The binder covers a largely hydrophobic surface of the ribosomal silencing factor RsfS from Chromobacterium violaceum, made up of a sheet and the loops and helical segment beside it.

Target sequence: MEIQEISKLAIEALEDIKGKDIIELDTSKLTSLFQRMIVATGDSNRQVKALANSVQVKLKEAGVDIVGSEGHESGEWVLVDAGDVVVHVMLPAVRDYYDIEALWGGQKPSFAVGAAKPWSAV

The starting design is a three-helix minibinder of 63 residues: SNEGVALLVFLATFPMGIRMAKKGKPEPYVKQLKELASEFKNPKAKRIASDRLKELDEVIKAQ

Computed backbone of the complex, before any changes:
């Protein structure tokens, strides 16, 4: 399955459970370990877990191998490793703690998803 | 300029590195984490990277 199709399915799985602030990032120039990273926000630990599970289920149903996942116990931040595509789901407080927006120097990263607004990602 | 994206990539790579260290295969992940960390200029990002690399090193040594 093409990387773009994997990303599209992961974003759809996040949208199915009302994931917020969904961003797709091209990471190929930052690391050789994966090609795309998708970031999303859930409003509660339960929603973060549900979003991550939705991604895993939808990708598995499409025949994509899930290499691993991390953070399911707390649900504050869950990582889903699908090989070439990696999905981060986190609480708003986790995004604020790492101060992600300030580190972008007032410029948002480019988005690959044509339907999403750059800032809101949905 | 794109330190936020690099930090997100670092934060994704770290738990992968922990998992692979427990399987005895940390080296590609250690290399990538160090390369990302070397580019950070923001003090908060530097502290996060330093703390995470120390934790990963401790996991590696415990294997």

All structures and binding outcomes described here are predicted, and none has been measured. The binder's first helix lies across the sheet, its second meets the target loop around Thr31, and its third reaches target Tyr97 and Tyr98. Each candidate makes swaps in the best binder so far, the incumbent, and these carry forward only if the candidate replaces it.

Phenylalanine in place of Leu11, serine in place of Gln32 and phenylalanine in place of Lys44 give a poorer predicted binder. Position 11 loses target Trp77, position 44 loses its hydrogen bond to the backbone of target Tyr97, and the binder shifts. The serine still hydrogen-bonds to target Thr31.

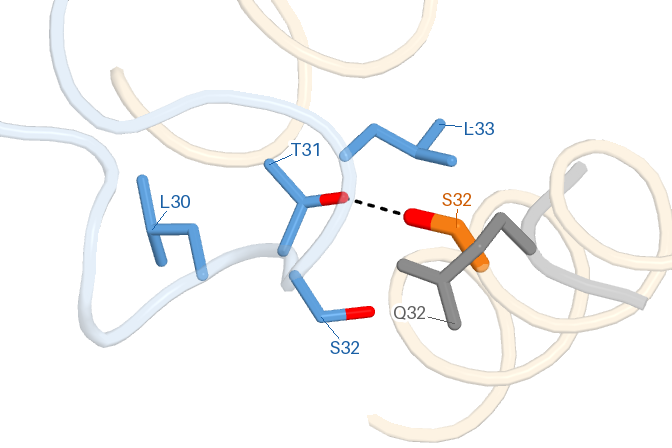
Serine (orange) in place of Gln32 (gray), with target residues Leu30 to Leu33 in blue. Each close-up shows one of several predicted models, with close polar atoms joined by dashes; a bond that most other predictions lack is treated as absent in the text.

With phenylalanine in place of Lys44 and glutamine in place of Arg47, the modelled interaction gets weaker. Position 47 has no stable contact either way. The likelier cause is the lost bond to target Tyr97, which the ring's packing against target Tyr98 and Pro109 apparently cannot offset.

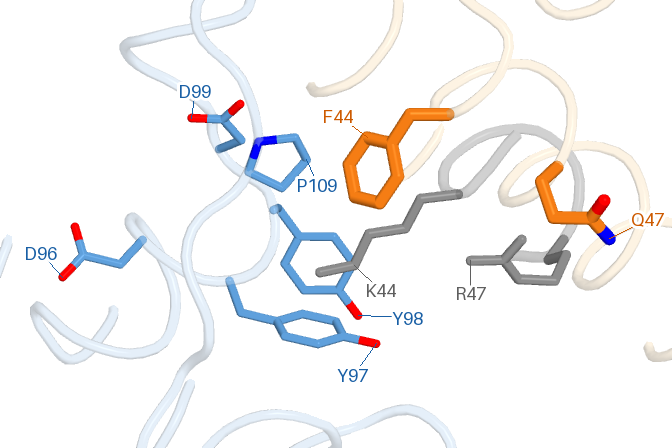
Phenylalanine in place of Lys44 and glutamine in place of Arg47, with target Tyr97, Tyr98 and Pro109.

A candidate with phenylalanine in place of Gly4 and tryptophan in place of Ala6 comes out far behind in the prediction. The small originals only graze target Leu103, Trp104 and Leu30. No reliable complex emerges, perhaps because the large rings keep the first helix from seating.

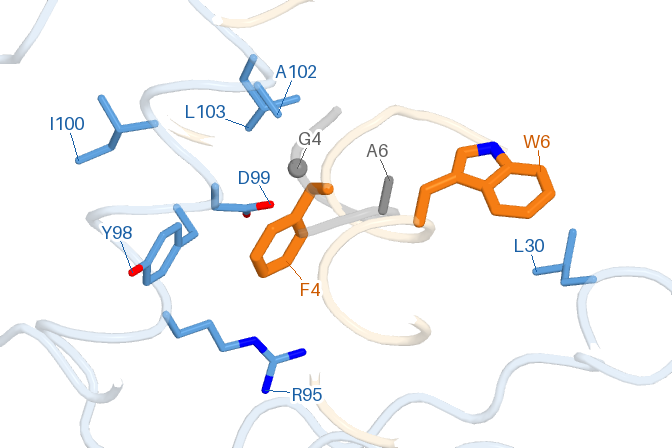
Phenylalanine in place of Gly4 and tryptophan in place of Ala6, with target Leu30 and Leu103.

Phenylalanine in place of Leu11 and isoleucine in place of Thr13 are predicted to strengthen binding, and this candidate becomes the incumbent. Threonine only brushes the target loop, whereas isoleucine, similarly branched but nonpolar, rests against its Thr31, Leu33 and Phe34. That plausibly supplies the gain, although neither swap is tested alone. Binder Phe11 keeps target Trp77 but gives up Tyr98.

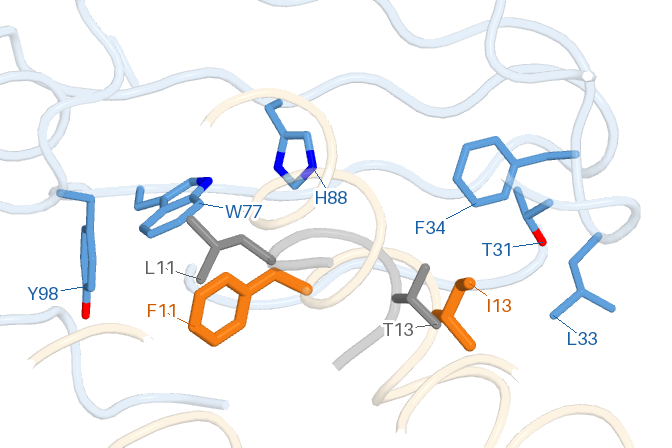
Phenylalanine in place of Leu11 and isoleucine in place of Thr13, with target Leu33, Phe34 and Trp77.

Histidine in place of Val9 and tryptophan in place of Tyr29 make a much poorer predicted binder, which cannot be placed with confidence. The valine nestles among target Thr27, Thr31, Phe34 and Met37, where a larger, polar ring probably fits badly. Extra bulk at position 29, beside target Leu33, may contribute.

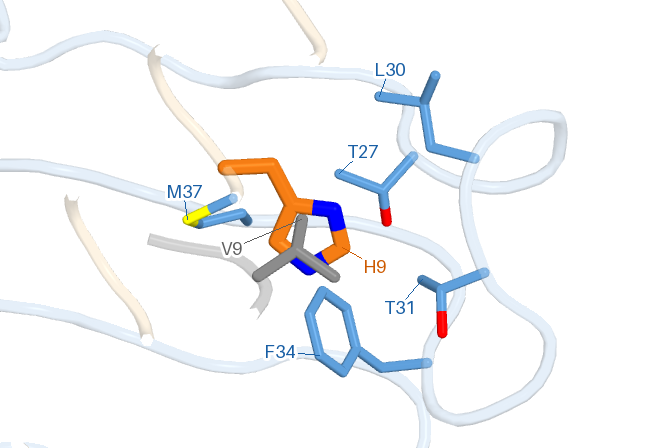
Histidine in place of Val9, with target Thr27, Thr31, Phe34 and Met37.

Isoleucine in place of Val5 and valine in place of Ile18 leave predicted binding about level, so the incumbent stays. Position 5 keeps target Leu25 but loses Leu30, while position 18 finds target Ala121, seemingly an even exchange.

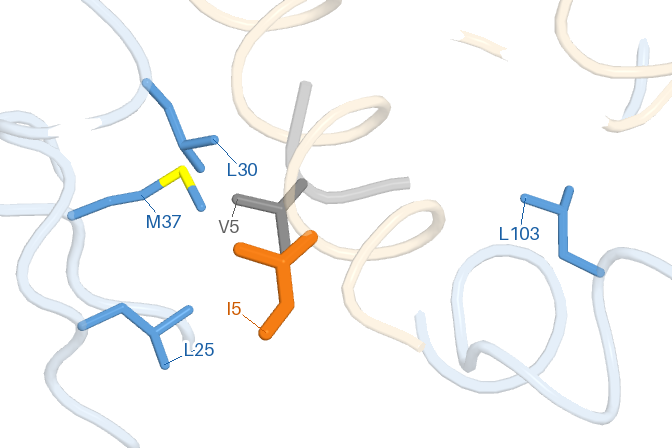
Isoleucine in place of Val5, with target Leu25 and Leu30.

Arginine in place of Pro15, with isoleucine in place of both Tyr29 and Arg52, probably weakens the modelled interaction. The new arginine hydrogen-bonds to the target backbone at Glu70 and Trp77, and binder Ile52 meets target Trp119. However, position 29 nearly lets go of target Leu33 and binder Ile13 loses target Phe34, which may outweigh those additions.

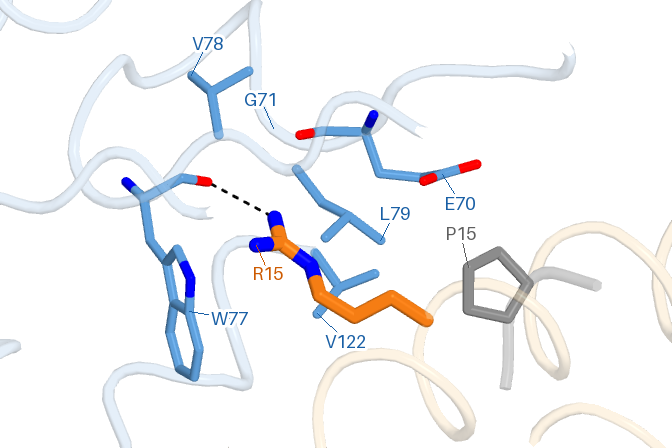
Arginine in place of Pro15, with target Glu70, Trp77 and Leu79.

Isoleucine in place of both Val5 and Glu55 roughly ties in the prediction and is not kept. Position 5 trades target Leu30 for Leu103, one hydrophobic partner for another, and position 55 only skims target Val122.

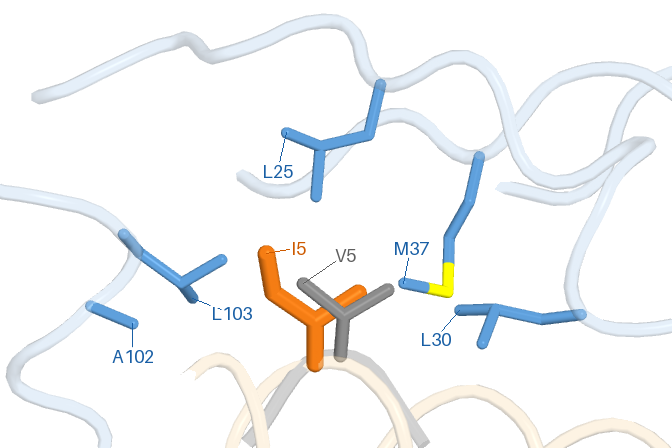
Isoleucine in place of Val5, with target Leu25, Leu30 and Leu103.

Serine in place of Gln32, glutamate in place of Ser50 and alanine in place of Arg52 are predicted to weaken binding. The serine preserves the bond to target Thr31, but neither new residue on the third helix holds a contact. Binder Phe11 and Ile48 also lose target Trp77 and Tyr98, respectively, suggesting a looser hold on this aromatic patch.

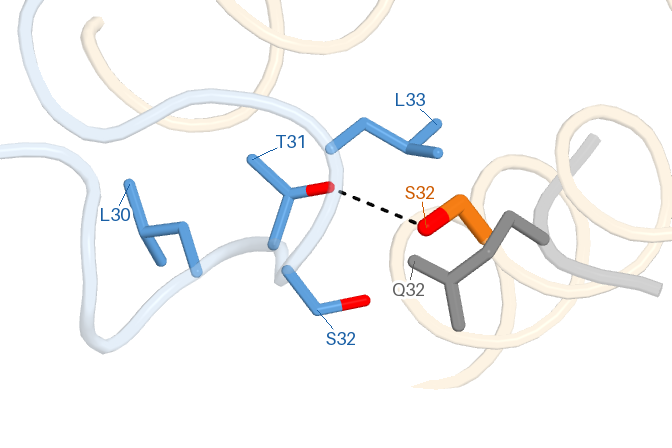
Serine in place of Gln32, with target Thr31 and Leu33.

With tyrosine in place of Gln32 and histidine in place of Asn42, the modelled interaction gets much weaker. The tyrosine hydrogen-bonds to target Ser32 instead of Thr31, and the histidine, in a binder loop, engages the backbone of target Leu103. Accommodating them may disturb packing elsewhere, as binder Leu8 loses target Ile100.

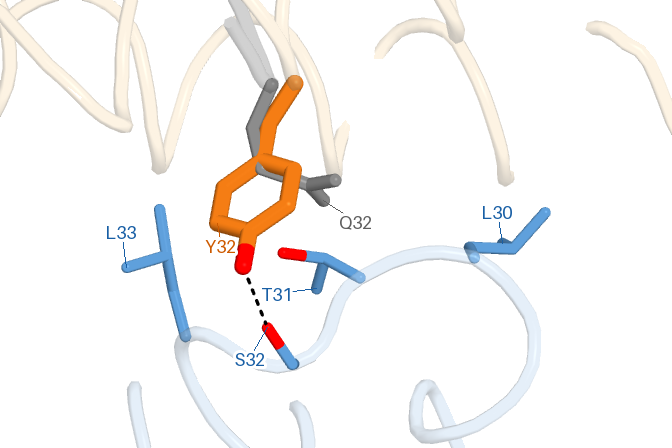
Tyrosine in place of Gln32, with target Thr31, Ser32 and Leu33.

Serine in place of Gln32 and leucine in place of Arg52 yield a better predicted binder, the new incumbent. The bond to target Thr31 survives, and leucine lies against target Trp119, which arginine hardly reaches. Since the same serine appears in two poorer candidates, nonpolar packing on the indole ring is the likelier source of improvement.

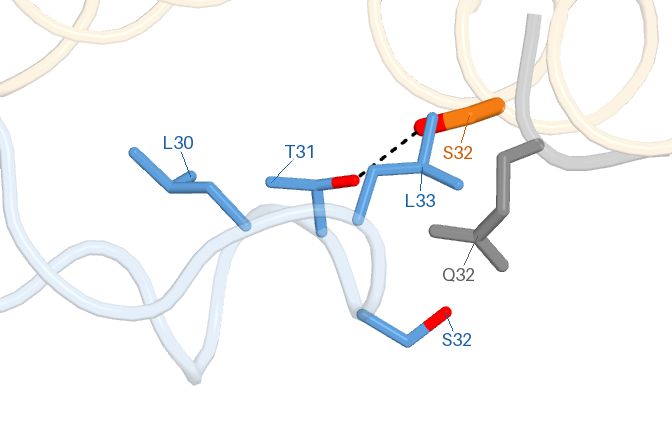
Serine in place of Gln32, beside target Leu30 to Leu33.

Lysine in place of both Ser1 and Glu55, with leucine in place of Phe11, comes out far behind in the prediction. In the incumbent, Phe11 touches target Trp77, Tyr98 and Trp119; leucine misses the last. Although binder Lys55 bonds to the target backbone, binder Leu8 loses its backbone hydrogen bond to target His88, hinting at a less well seated first helix.

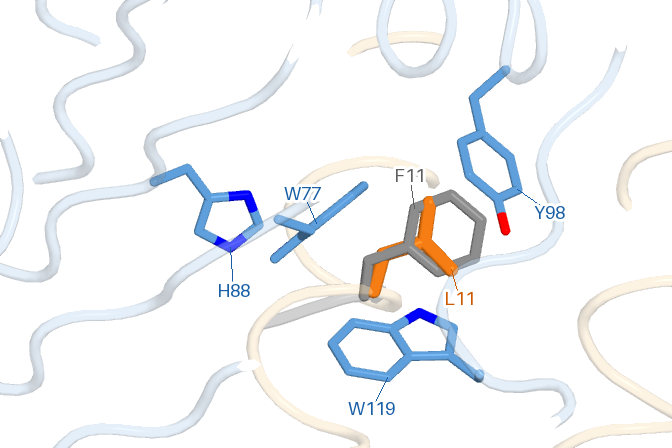
Leucine in place of Phe11, with target Trp77, His88, Tyr98 and Trp119.

Leucine in place of Phe11 and serine in place of Asn42 make a poorer predicted binder. Here leucine reaches the same three target aromatics, and position 42 remains marginal. The contacts do not explain the decline, though a ring may fill this site better.

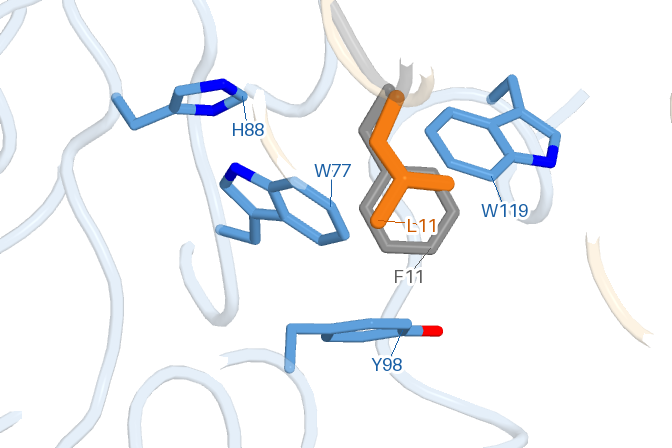
Leucine in place of Phe11, among target Trp77, Tyr98 and Trp119.

Isoleucine in place of Met16, leucine in place of binder Ser32 and tyrosine in place of Leu36 are predicted to weaken binding greatly, leaving no dependable model of the complex. The originals meet one target loop, at Phe34, Thr31 and Leu30 respectively. Leucine cannot supply the serine's side-chain hydrogen bond, and the altered shapes may crowd the loop.

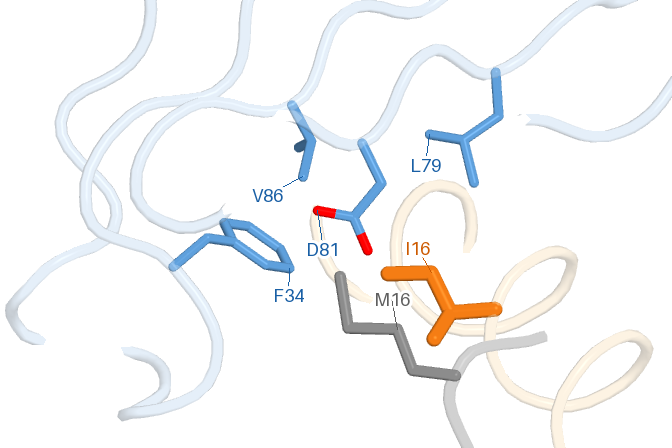
Isoleucine in place of Met16, with target Phe34, Leu79, Asp81 and Val86.

With tyrosine in place of Phe14 and arginine in place of Leu52, the modelled interaction gets slightly weaker. Both positions lose their packing against target Trp119. The tyrosine meets target Ala121 instead, and the arginine sits near target Lys117, where like charges may repel.

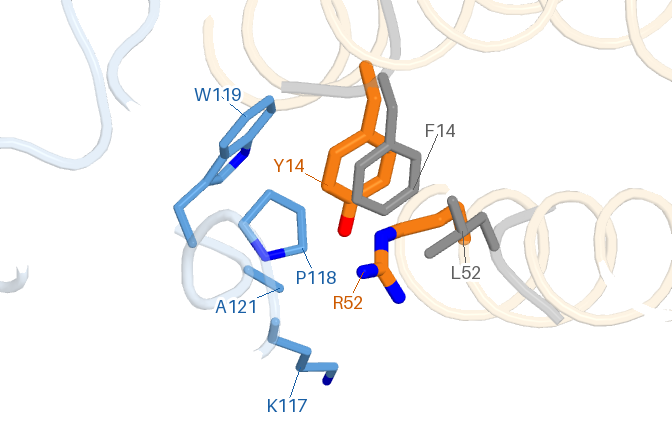
Tyrosine in place of Phe14 and arginine in place of Leu52, with target Lys117, Trp119 and Ala121.

A candidate with histidine in place of both Ser1 and Asn42 and isoleucine in place of Val59 comes out behind in the prediction. The histidines pick up target Val122, Leu103 and Trp104, while the isoleucine makes no lasting contact. The binder shifts, and its Phe11 and Phe14 part from target Trp119, possibly the greater loss.

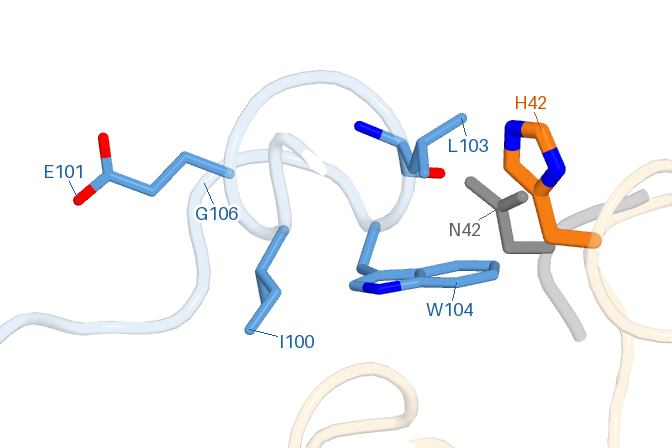
Histidine in place of Asn42, with target Leu103 and Trp104.

Tyrosine in place of Phe14, glutamate in place of Met20 and phenylalanine in place of Ala45 come out slightly ahead in the prediction and are kept. The tyrosine stays on target Trp119, and position 20 remains out of steady contact. Binder Phe45 brushes target Tyr98 and Asp99, and binder Ile48 regains that tyrosine, which may account for the small gain.

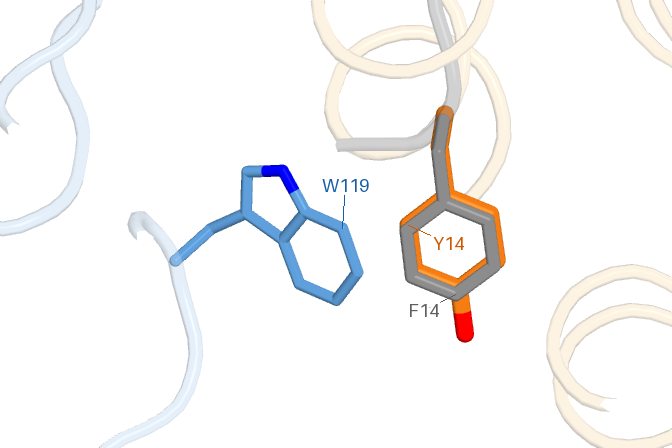
Tyrosine in place of Phe14, with target Trp119.

Glutamine in place of Ala12 and phenylalanine in place of Pro15 give a far poorer predicted binder, so the incumbent stays. Both positions lie on the first helix, where the alanine rests on target Phe34 and the proline on target Glu70 and Trp119. The glutamine adds target Met37 and Val86 and hydrogen-bonds to target Asp81 and His88, while the ring adds target Leu79 and Ala121. Yet binder Leu8 loses target Val39 and its backbone bond to target His88, and binder Phe11 leaves target Trp119, suggesting that the larger side chains disturb the helix's close fit on the sheet.

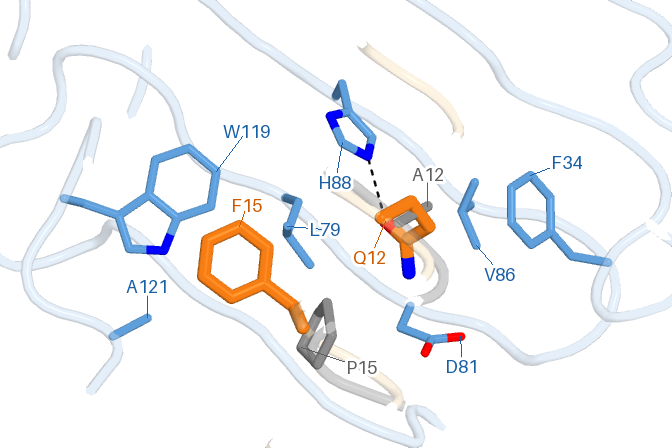
Glutamine in place of Ala12 and phenylalanine in place of Pro15, with target Phe34, Leu79, Asp81, His88 and Trp119.

The remaining incumbent is the best overall, a far better predicted binder than the starting design, with a confidently modelled interface. It carries Phe11, Ile13, Tyr14, Glu20, Ser32, Phe45 and Leu52 as its new residues.

Final sequence: SNEGVALLVFFAIYPMGIREAKKGKPEPYVKSLKELASEFKNPKFKRIASDLLKELDEVIKAQ

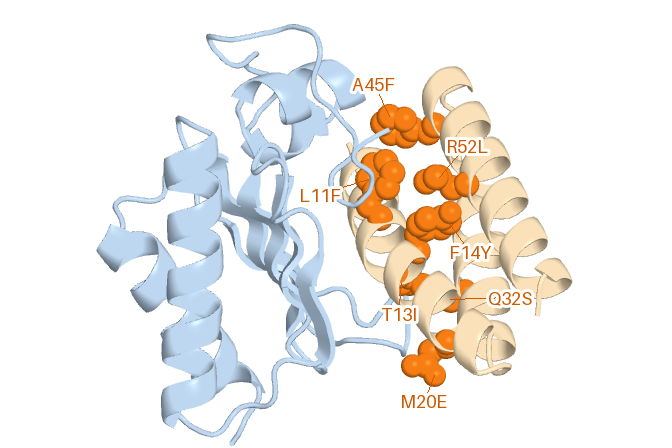
The final complex, with the target pale blue, the binder pale orange and side chains that differ from the start as orange spheres.

The predictions favor a binder whose first helix carries the interface on a closely fitted nonpolar face, though swaps made in groups leave each position's role an inference. Binder Leu8 covers target Met37, Val39, Trp77 and Ile100, while the branched Val9 and Ile13 fit against target Thr31 and Phe34. An aromatic ring at binder position 11 suits target Trp77, Tyr98 and Trp119, with a ring at 14 and leucine at 52 also meeting Trp119. The favored design keeps polar links from binder Arg19 to target Asp81, binder Ser32 to target Thr31, and binder Lys44 to the backbone of target Tyr97.

The predictions disfavor candidates with bulky residues at the binder's small positions 4, 6, 9, 12 and 15, tyrosine or leucine at 32, or phenylalanine at 44, and those that gain peripheral contacts at the expense of central packing.